The target is 30S ribosomal protein S8.

Target sequence: MRHDILADVLSSLRNADHVGKKETITPASKLAKEILIILQKNEYIGNFELVENRKGNMFKIELFGKINKCGVIKPRFSVKADGYERFERRFLPSSGVGMLIVSTSKGILPFTEAKKLNIGGKLLAFIY

Starting nanobody, numbered sequentially along the chain: EVQLVESGGGLVQAGGSLRLSCVASGITDVIFEMAWYRQPPGNERDWVATIAGDSTRYADSVKGRFTVSRDNAKNTLYLQMNSLEPEDTATYYCWDGDTDIWGQGTLVTVSS

Computed backbone of the complex, before any changes:
């Protein structure tokens, strides 16, 4: 059984949002935090906060019903700074809708920010 | 294509320590996700530890005893195994989670 930190976070968000829950929790991690900041900034989720419970540190995440679909991208394709459009067409429903999340030398970013910085990276996930 | 070569396995007494290495070659970018798995004799392959970006996660059976780390400059994944028990005896495999490529494995035997 694979233990994919990123897939766990996105699956928790999608499943809870799909059934109309106002919040969900996921185990806290540095990667989870970086992803949640991006999602909050792009208005896919609301606020999130660190909470402690008997199972360890967790993020409690406010949901708005704004997630139609999300998932990890496997294999994690390498993409050059001018190569994002091919993957936008492949993973997102139309131009300008949704986002790709990319691991770059400057951190984990939405692909639109990576394009502005003229840097490539590895594709991690999609959401729309 | 990515190639992974594990090393550092061997025979060690219970309570001992061992450090495994996995060297990756044929890569163009830093591998985002890597993991260690193990296959005890006669059993299925079990997950041990993952590193993804700067985050780590461990199987309950190894928490506090094993530490996964990596050196991106050397393209090397490490597994520091402390307080080894006979049930840790297994072939340990390195896994590239970005491309789903496995190494050949390195045998660890923990004796009483």
């Amino acid at each position: 059984m694979r233990h994919d930190i990123l897939a766990d976070v996105l699956s928790s968000l999608r499943n809870a949002d799909h059934v109309g829950k106002k919040e969900t929790i996921t185990p806290a991690s540095k990667l989870a935090k970086e992803i949640l900041i991006i999602l909050q900034k792009n208005e896919y989720i609301g606020n999130f906060e660190l909470v402690e419970n008997r199972k360890g540190n967790m993020f409690k995440i406010e949901l708005f019903g704004k997630i139609n679909k999300c998932g990890v991208i496997k294999p994690r394709f390498s993409v050059k700074a001018d190569g994002y459009e091919r993957f936008e067409r492949r993973f997102l429903p139309s131009s300008g809708v949704g986002m790709l999340i990319v691991s770059t030398s400057k951190g984990i970013l939405p692909f639109t920010e990576a394009k502005k910085l003229n840097i490539g990276g590895k594709l991690l996930a999609f959401i729309y | 294509e990515v190639q992974l070569v594990e090393s550092g396995g061997g025979l060690v007494q219970a309570g001992g320590s061992l450090r495994l290495s996995c060297v990756a070659s044929g890569i163009t970018d830093v591998i985002f996700e890597m993991a260690w798995y193990r296959q005890p004799p006669g059993n299925e392959r079990d997950w041990v530890a993952t590193i993804a970006g700067d985050s780590t996660r461990y199987a309950d059976s190894v928490k506090g005893r094993f530490t996964v780390s990596r050196d991106n400059a050397k393209n090397t994944l490490y597994l520091q195994m402390n307080s080894l028990e006979p049930e840790d005896t297994a072939t340990y495999y390195c896994w590239d989670g970005d491309t789903d490529i496995w190494g050949q494995g390195t045998l660890v035997t923990v004796s009483s």

Every structure and binding effect here is a computed estimate that only experiment could confirm.

We begin with G97→E, in the binder's CDR3, where the glycine backbone hydrogen-bonds to target K74 and R76. The predicted effect on target engagement is a large drop from the baseline, our starting design. No reliable pose emerges. An acid looks well suited to these basic neighbours, but there may be no room for a side chain.

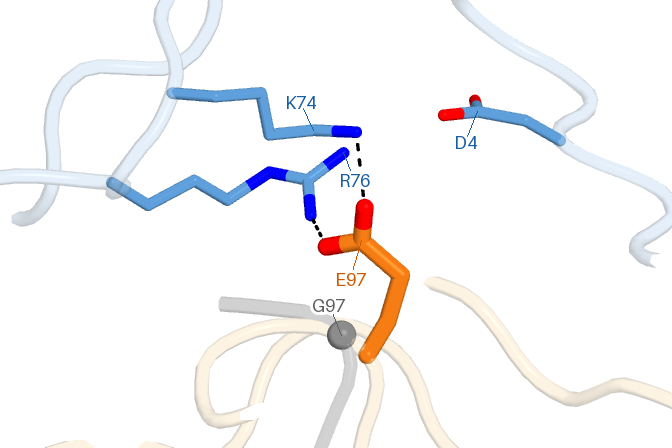
G97→E beside target D4, K74 and R76, with the old side chain gray, the new one orange and target residues blue. Each close-up shows one of several predicted models, with close polar atoms joined by dashes; the description keeps to bonds found in a majority of the models.

Next is R57→K/T99→D. In CDR2, R57 rests against target I5 and forms a salt bridge with target D8, while T99 in CDR3 has no stable contact. For this mutant, the interface is predicted to bind far worse, and its placement is uncertain. Keeping the positive charge at 57 is not enough, though we cannot separate the two swaps.

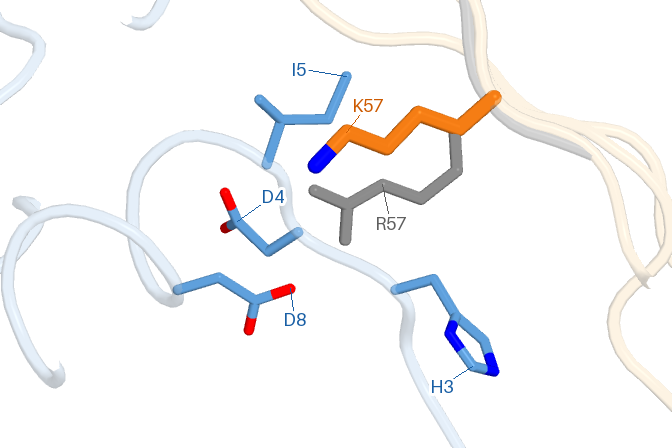
R57→K overlaid on the baseline pose, near target H3, D4, I5 and D8.

Now take D54→E/T99→D, pairing the same CDR3 swap with a longer acid in CDR2, where D54 lies against target K30. In silico, this should lower affinity sharply. The model finds no convincing arrangement, and either swap could be responsible.

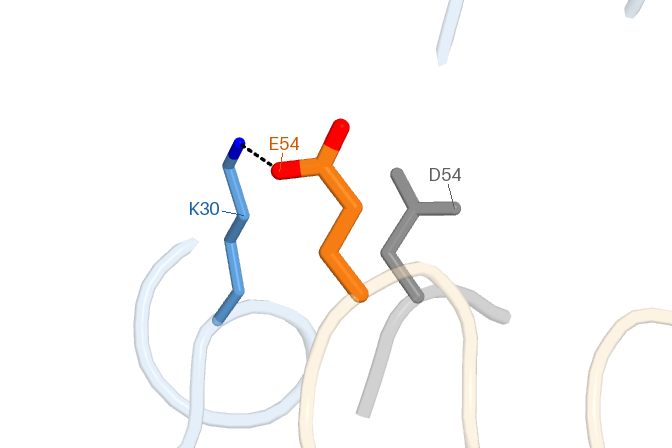
D54→E beside target K30.

S55→D changes a CDR2 serine that hydrogen-bonds to the backbone of target K30 and L31. Basically, this pushes predicted binding downward. Yet the aspartate keeps those bonds, adds one to target S29, and lies against the same stretch. The contacts don't explain the loss, although partly burying a charge could be costly.

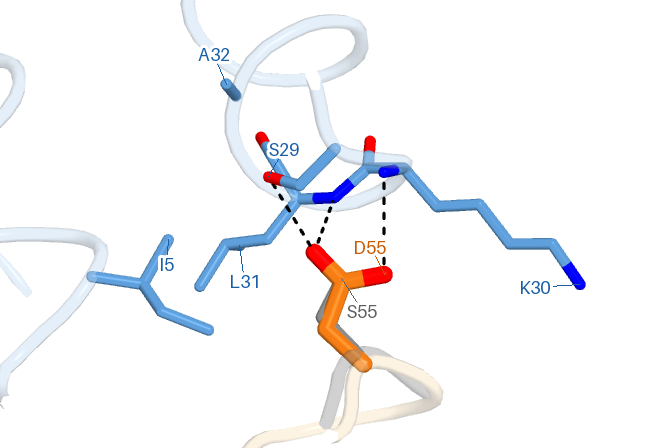
S55→D among target I5, S29, K30, L31 and A32.

With A52→L we enlarge a CDR2 residue that only grazes target I5 and L31. Computed engagement falls far below the baseline, with no dependable pose. Leucine would seem a natural partner for these greasy residues, but light contact need not mean there is space to fill.

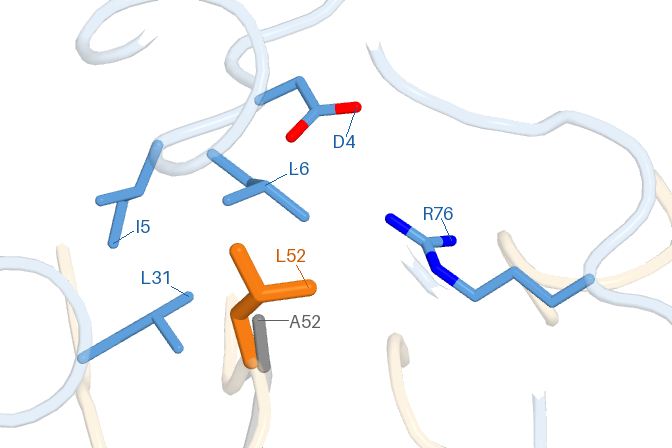
A52→L near target D4, I5, L6, L31 and R76.

D54→Y puts an aromatic ring in place of the acid lying against target K30. This mutant is predicted to bind worse. The tyrosine hardly reaches K30, so the likely cost is lost packing, and perhaps lost attraction to the lysine's charge.

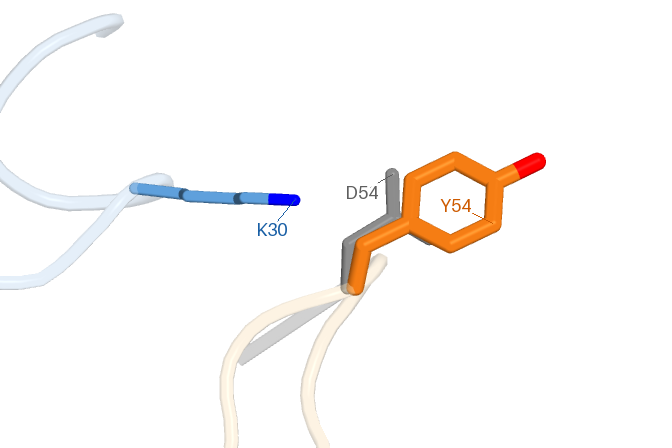
D54→Y next to target K30.

Consider F32→W/S55→D. F32, in CDR1, nestles among target L31, R76, S103, I108 and L124, and S55 bonds to the backbone of target K30 and L31. In silico, the pair should cut affinity heavily, and no trustworthy pose is found. S55→D alone was milder, suggesting that tryptophan adds to the damage, possibly by overfilling a mostly hydrophobic pocket.

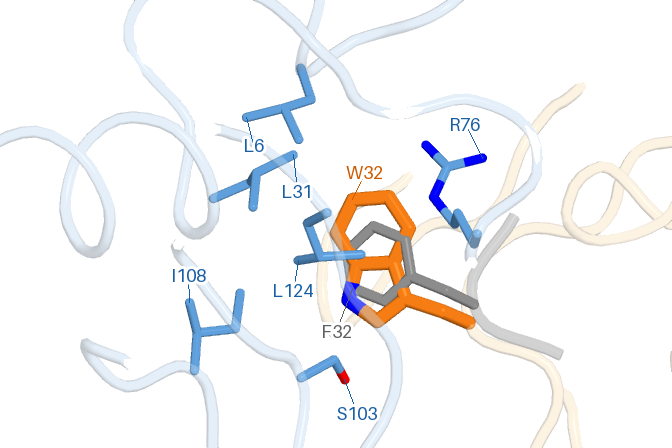
F32→W among target L6, L31, R76, S103, I108 and L124.

D54→E/G97→K alters both the acid beside target K30 and the glycine bonded to target K74 and R76. Predicted binding is pushed far downward, and the complex is poorly defined. Lysine could crowd the site and repel its basic neighbours, but D54→E clouds the attribution.

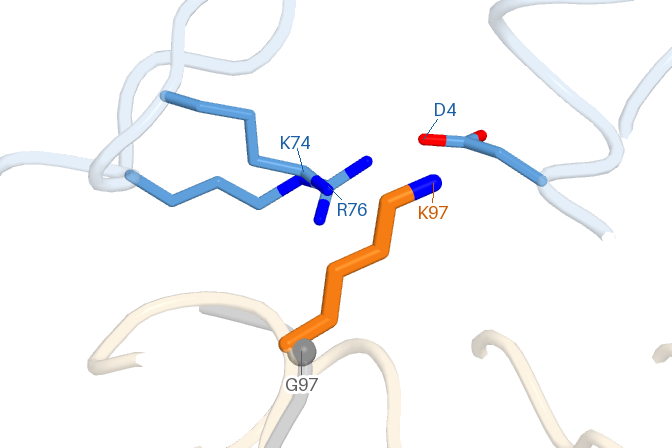
G97→K overlaid on the baseline pose, near target D4, K74 and R76.

R57→Y replaces the arginine that touches target I5 and pairs with target D8. The modelled effect on engagement is a steep reduction. With no credible pose to inspect, we can only suppose that a rigid ring fits poorly here and offers nothing to offset the lost salt bridge.

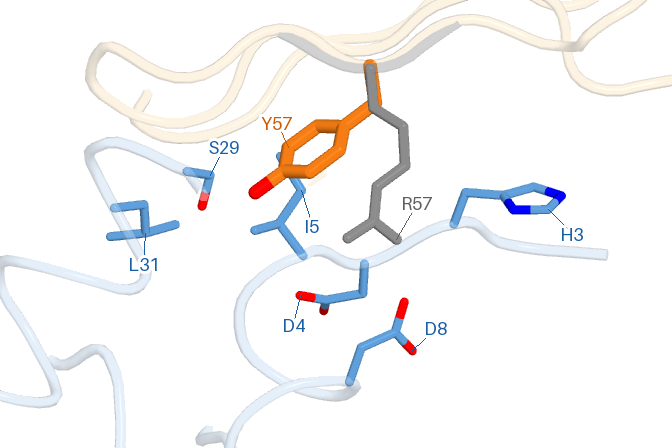
R57→Y overlaid on the baseline pose, near target H3, I5, D8 and L31.

In S55→P/D100→N, we change the serine bonded to the backbone of target K30 and L31, along with a CDR3 acid paired with target R2. The interface is expected to bind far worse, and the docking is unresolved. Proline cannot donate a hydrogen bond and asparagine cannot form a salt bridge, so either might matter.

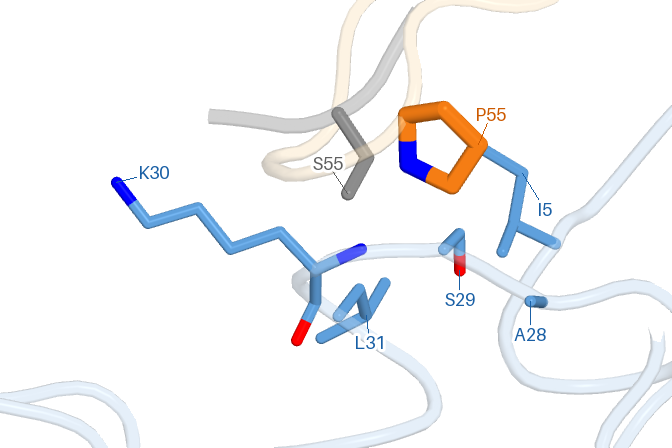
S55→P overlaid on the baseline pose, near target I5, S29, K30 and L31.

W95→Q exchanges a CDR3 tryptophan that leans on target R2. In silico, this should leave affinity about where it is. The glutamine makes no lasting contact. Elsewhere, binder R57 gains a hydrogen bond to the backbone of R2, and binder E33 loses its salt bridge with target K74. The ring seems dispensable, or its loss is offset. We keep the baseline.

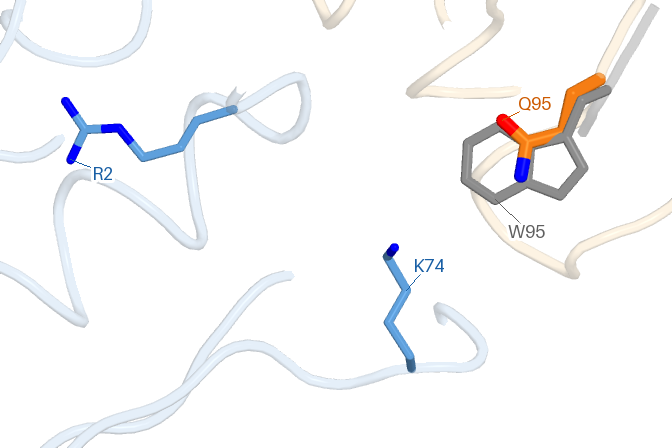
W95→Q with target R2 and K74.

V30→R changes a CDR1 valine whose backbone hydrogen-bonds to target K122. This drives predicted binding steeply down, leaving no clear pose. A long, positive side chain is plausibly unwelcome near target R76, K80 and K122.

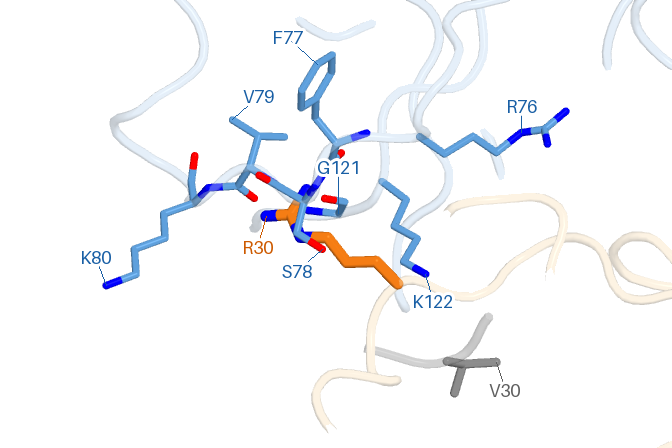
V30→R overlaid on the baseline pose, near target R76, S78, K80 and K122.

G97→S places a small, neutral side chain on the backbone that bonds to target K74 and R76. Computed engagement is greatly reduced, and the pose is again unreliable. Acidic, basic and now small replacements have all accompanied large losses, which points to tight space or a backbone shape that favors glycine.

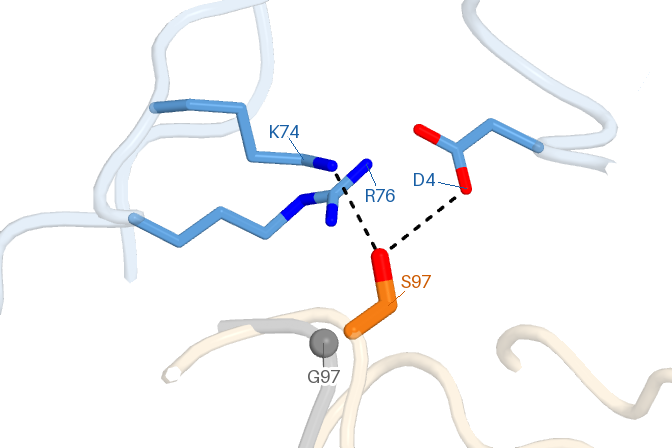
G97→S beside target D4, K74 and R76.

D29→F replaces a CDR1 acid that hydrogen-bonds to target S78 and touches target K122. For this mutant, the interface is predicted to bind better. The ring spreads across target S78, V79, G120, G121 and K122. Glycines leave the backbone exposed, offering a surface that a flat ring can cover. That packing apparently outweighs the lost S78 bond and the backbone bonds that also go, from binder V30 to K122 and binder G97 to target K74. Binder D54 also ends up near the like-charged target E34. D29→F becomes the baseline.

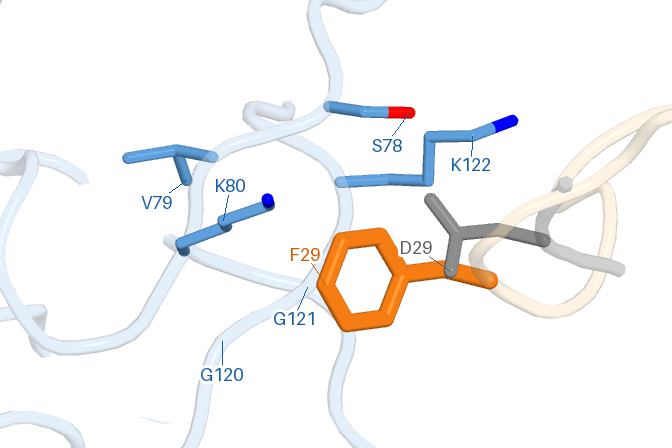
D29→F against target S78, V79, K80, G120, G121 and K122.

On that background, A52→S adds a hydroxyl to the alanine, which now just brushes target L31. In silico, affinity should fall sharply, and no settled pose appears. Since leucine also fared badly, the site may want something both small and nonpolar.

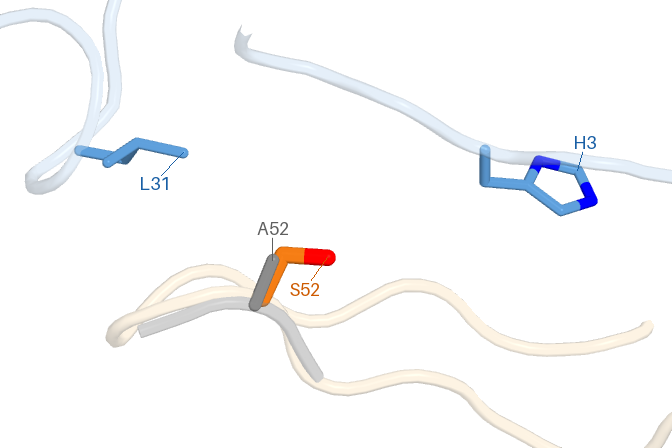
A52→S near target H3 and L31.

R57→Q/T99→D also builds on D29→F. R57 still touches target I5 and pairs with target D8, while T99 skims target P75. Basically, the pair pushes predicted binding upward. Q57 gives up the salt bridge, but hydrogen-bonds to the backbone of target H3 and lies against H3 and I5. D99 only grazes target K122. Binder E33 trades its salt bridge with target K74 for one with target R2, and framework W47 shifts from H3 to R2.

A closer fit to the target's N-terminus is a plausible reason, though the acid may also help near a basic surface. Neither swap is tested alone, and the earlier T99→D mutants had different partners and lacked F29. Both swaps are carried forward.

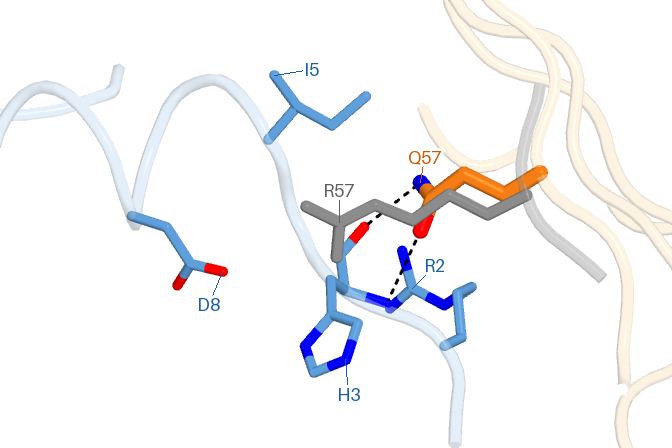
R57→Q with target R2, H3, I5 and D8.

The best design overall is therefore D29→F/R57→Q/T99→D, with a confidently modelled interface and predicted binding far better than at the start.

Final sequence: EVQLVESGGGLVQAGGSLRLSCVASGITFVIFEMAWYRQPPGNERDWVATIAGDSTQYADSVKGRFTVSRDNAKNTLYLQMNSLEPEDTATYYCWDGDDDIWGQGTLVTVSS

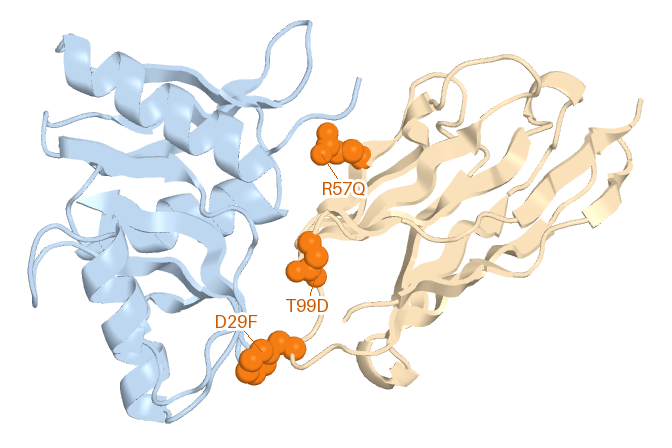
The whole final complex, with the target pale blue, the binder pale orange and the side chains that differ from the start as orange spheres.

So what does this target want? The predictions favor a phenylalanine at binder position 29, covering target S78, V79 and G120 to K122, and another at 32, in the pocket around target L31, I108 and L124. They retain acids facing the basic residues: binder E33 pairs with target R2 and R76, and binder D98 with R76 and K122, though neither acid was varied.

Along the target's N-terminus, the favored design uses glutamine at 57, accompanied by aspartate at 99, to reach H3 and I5, so the salt bridge to D8 appears optional. Binder Y37, W47 and W95 gather around target R2, with W95 seemingly replaceable. Serine at 55 supplies a small, neutral partner for the backbone of target L31, and aspartate is preferred to tyrosine at 54.

The predictions also favor leaving binder G97 and A52 alone, and avoiding arginine at 30, tyrosine at 57, aspartate at 55 and probably tryptophan at 32. Matching the target's charge is no guarantee: the modelled interface seems to reward side chains that first fit the space available.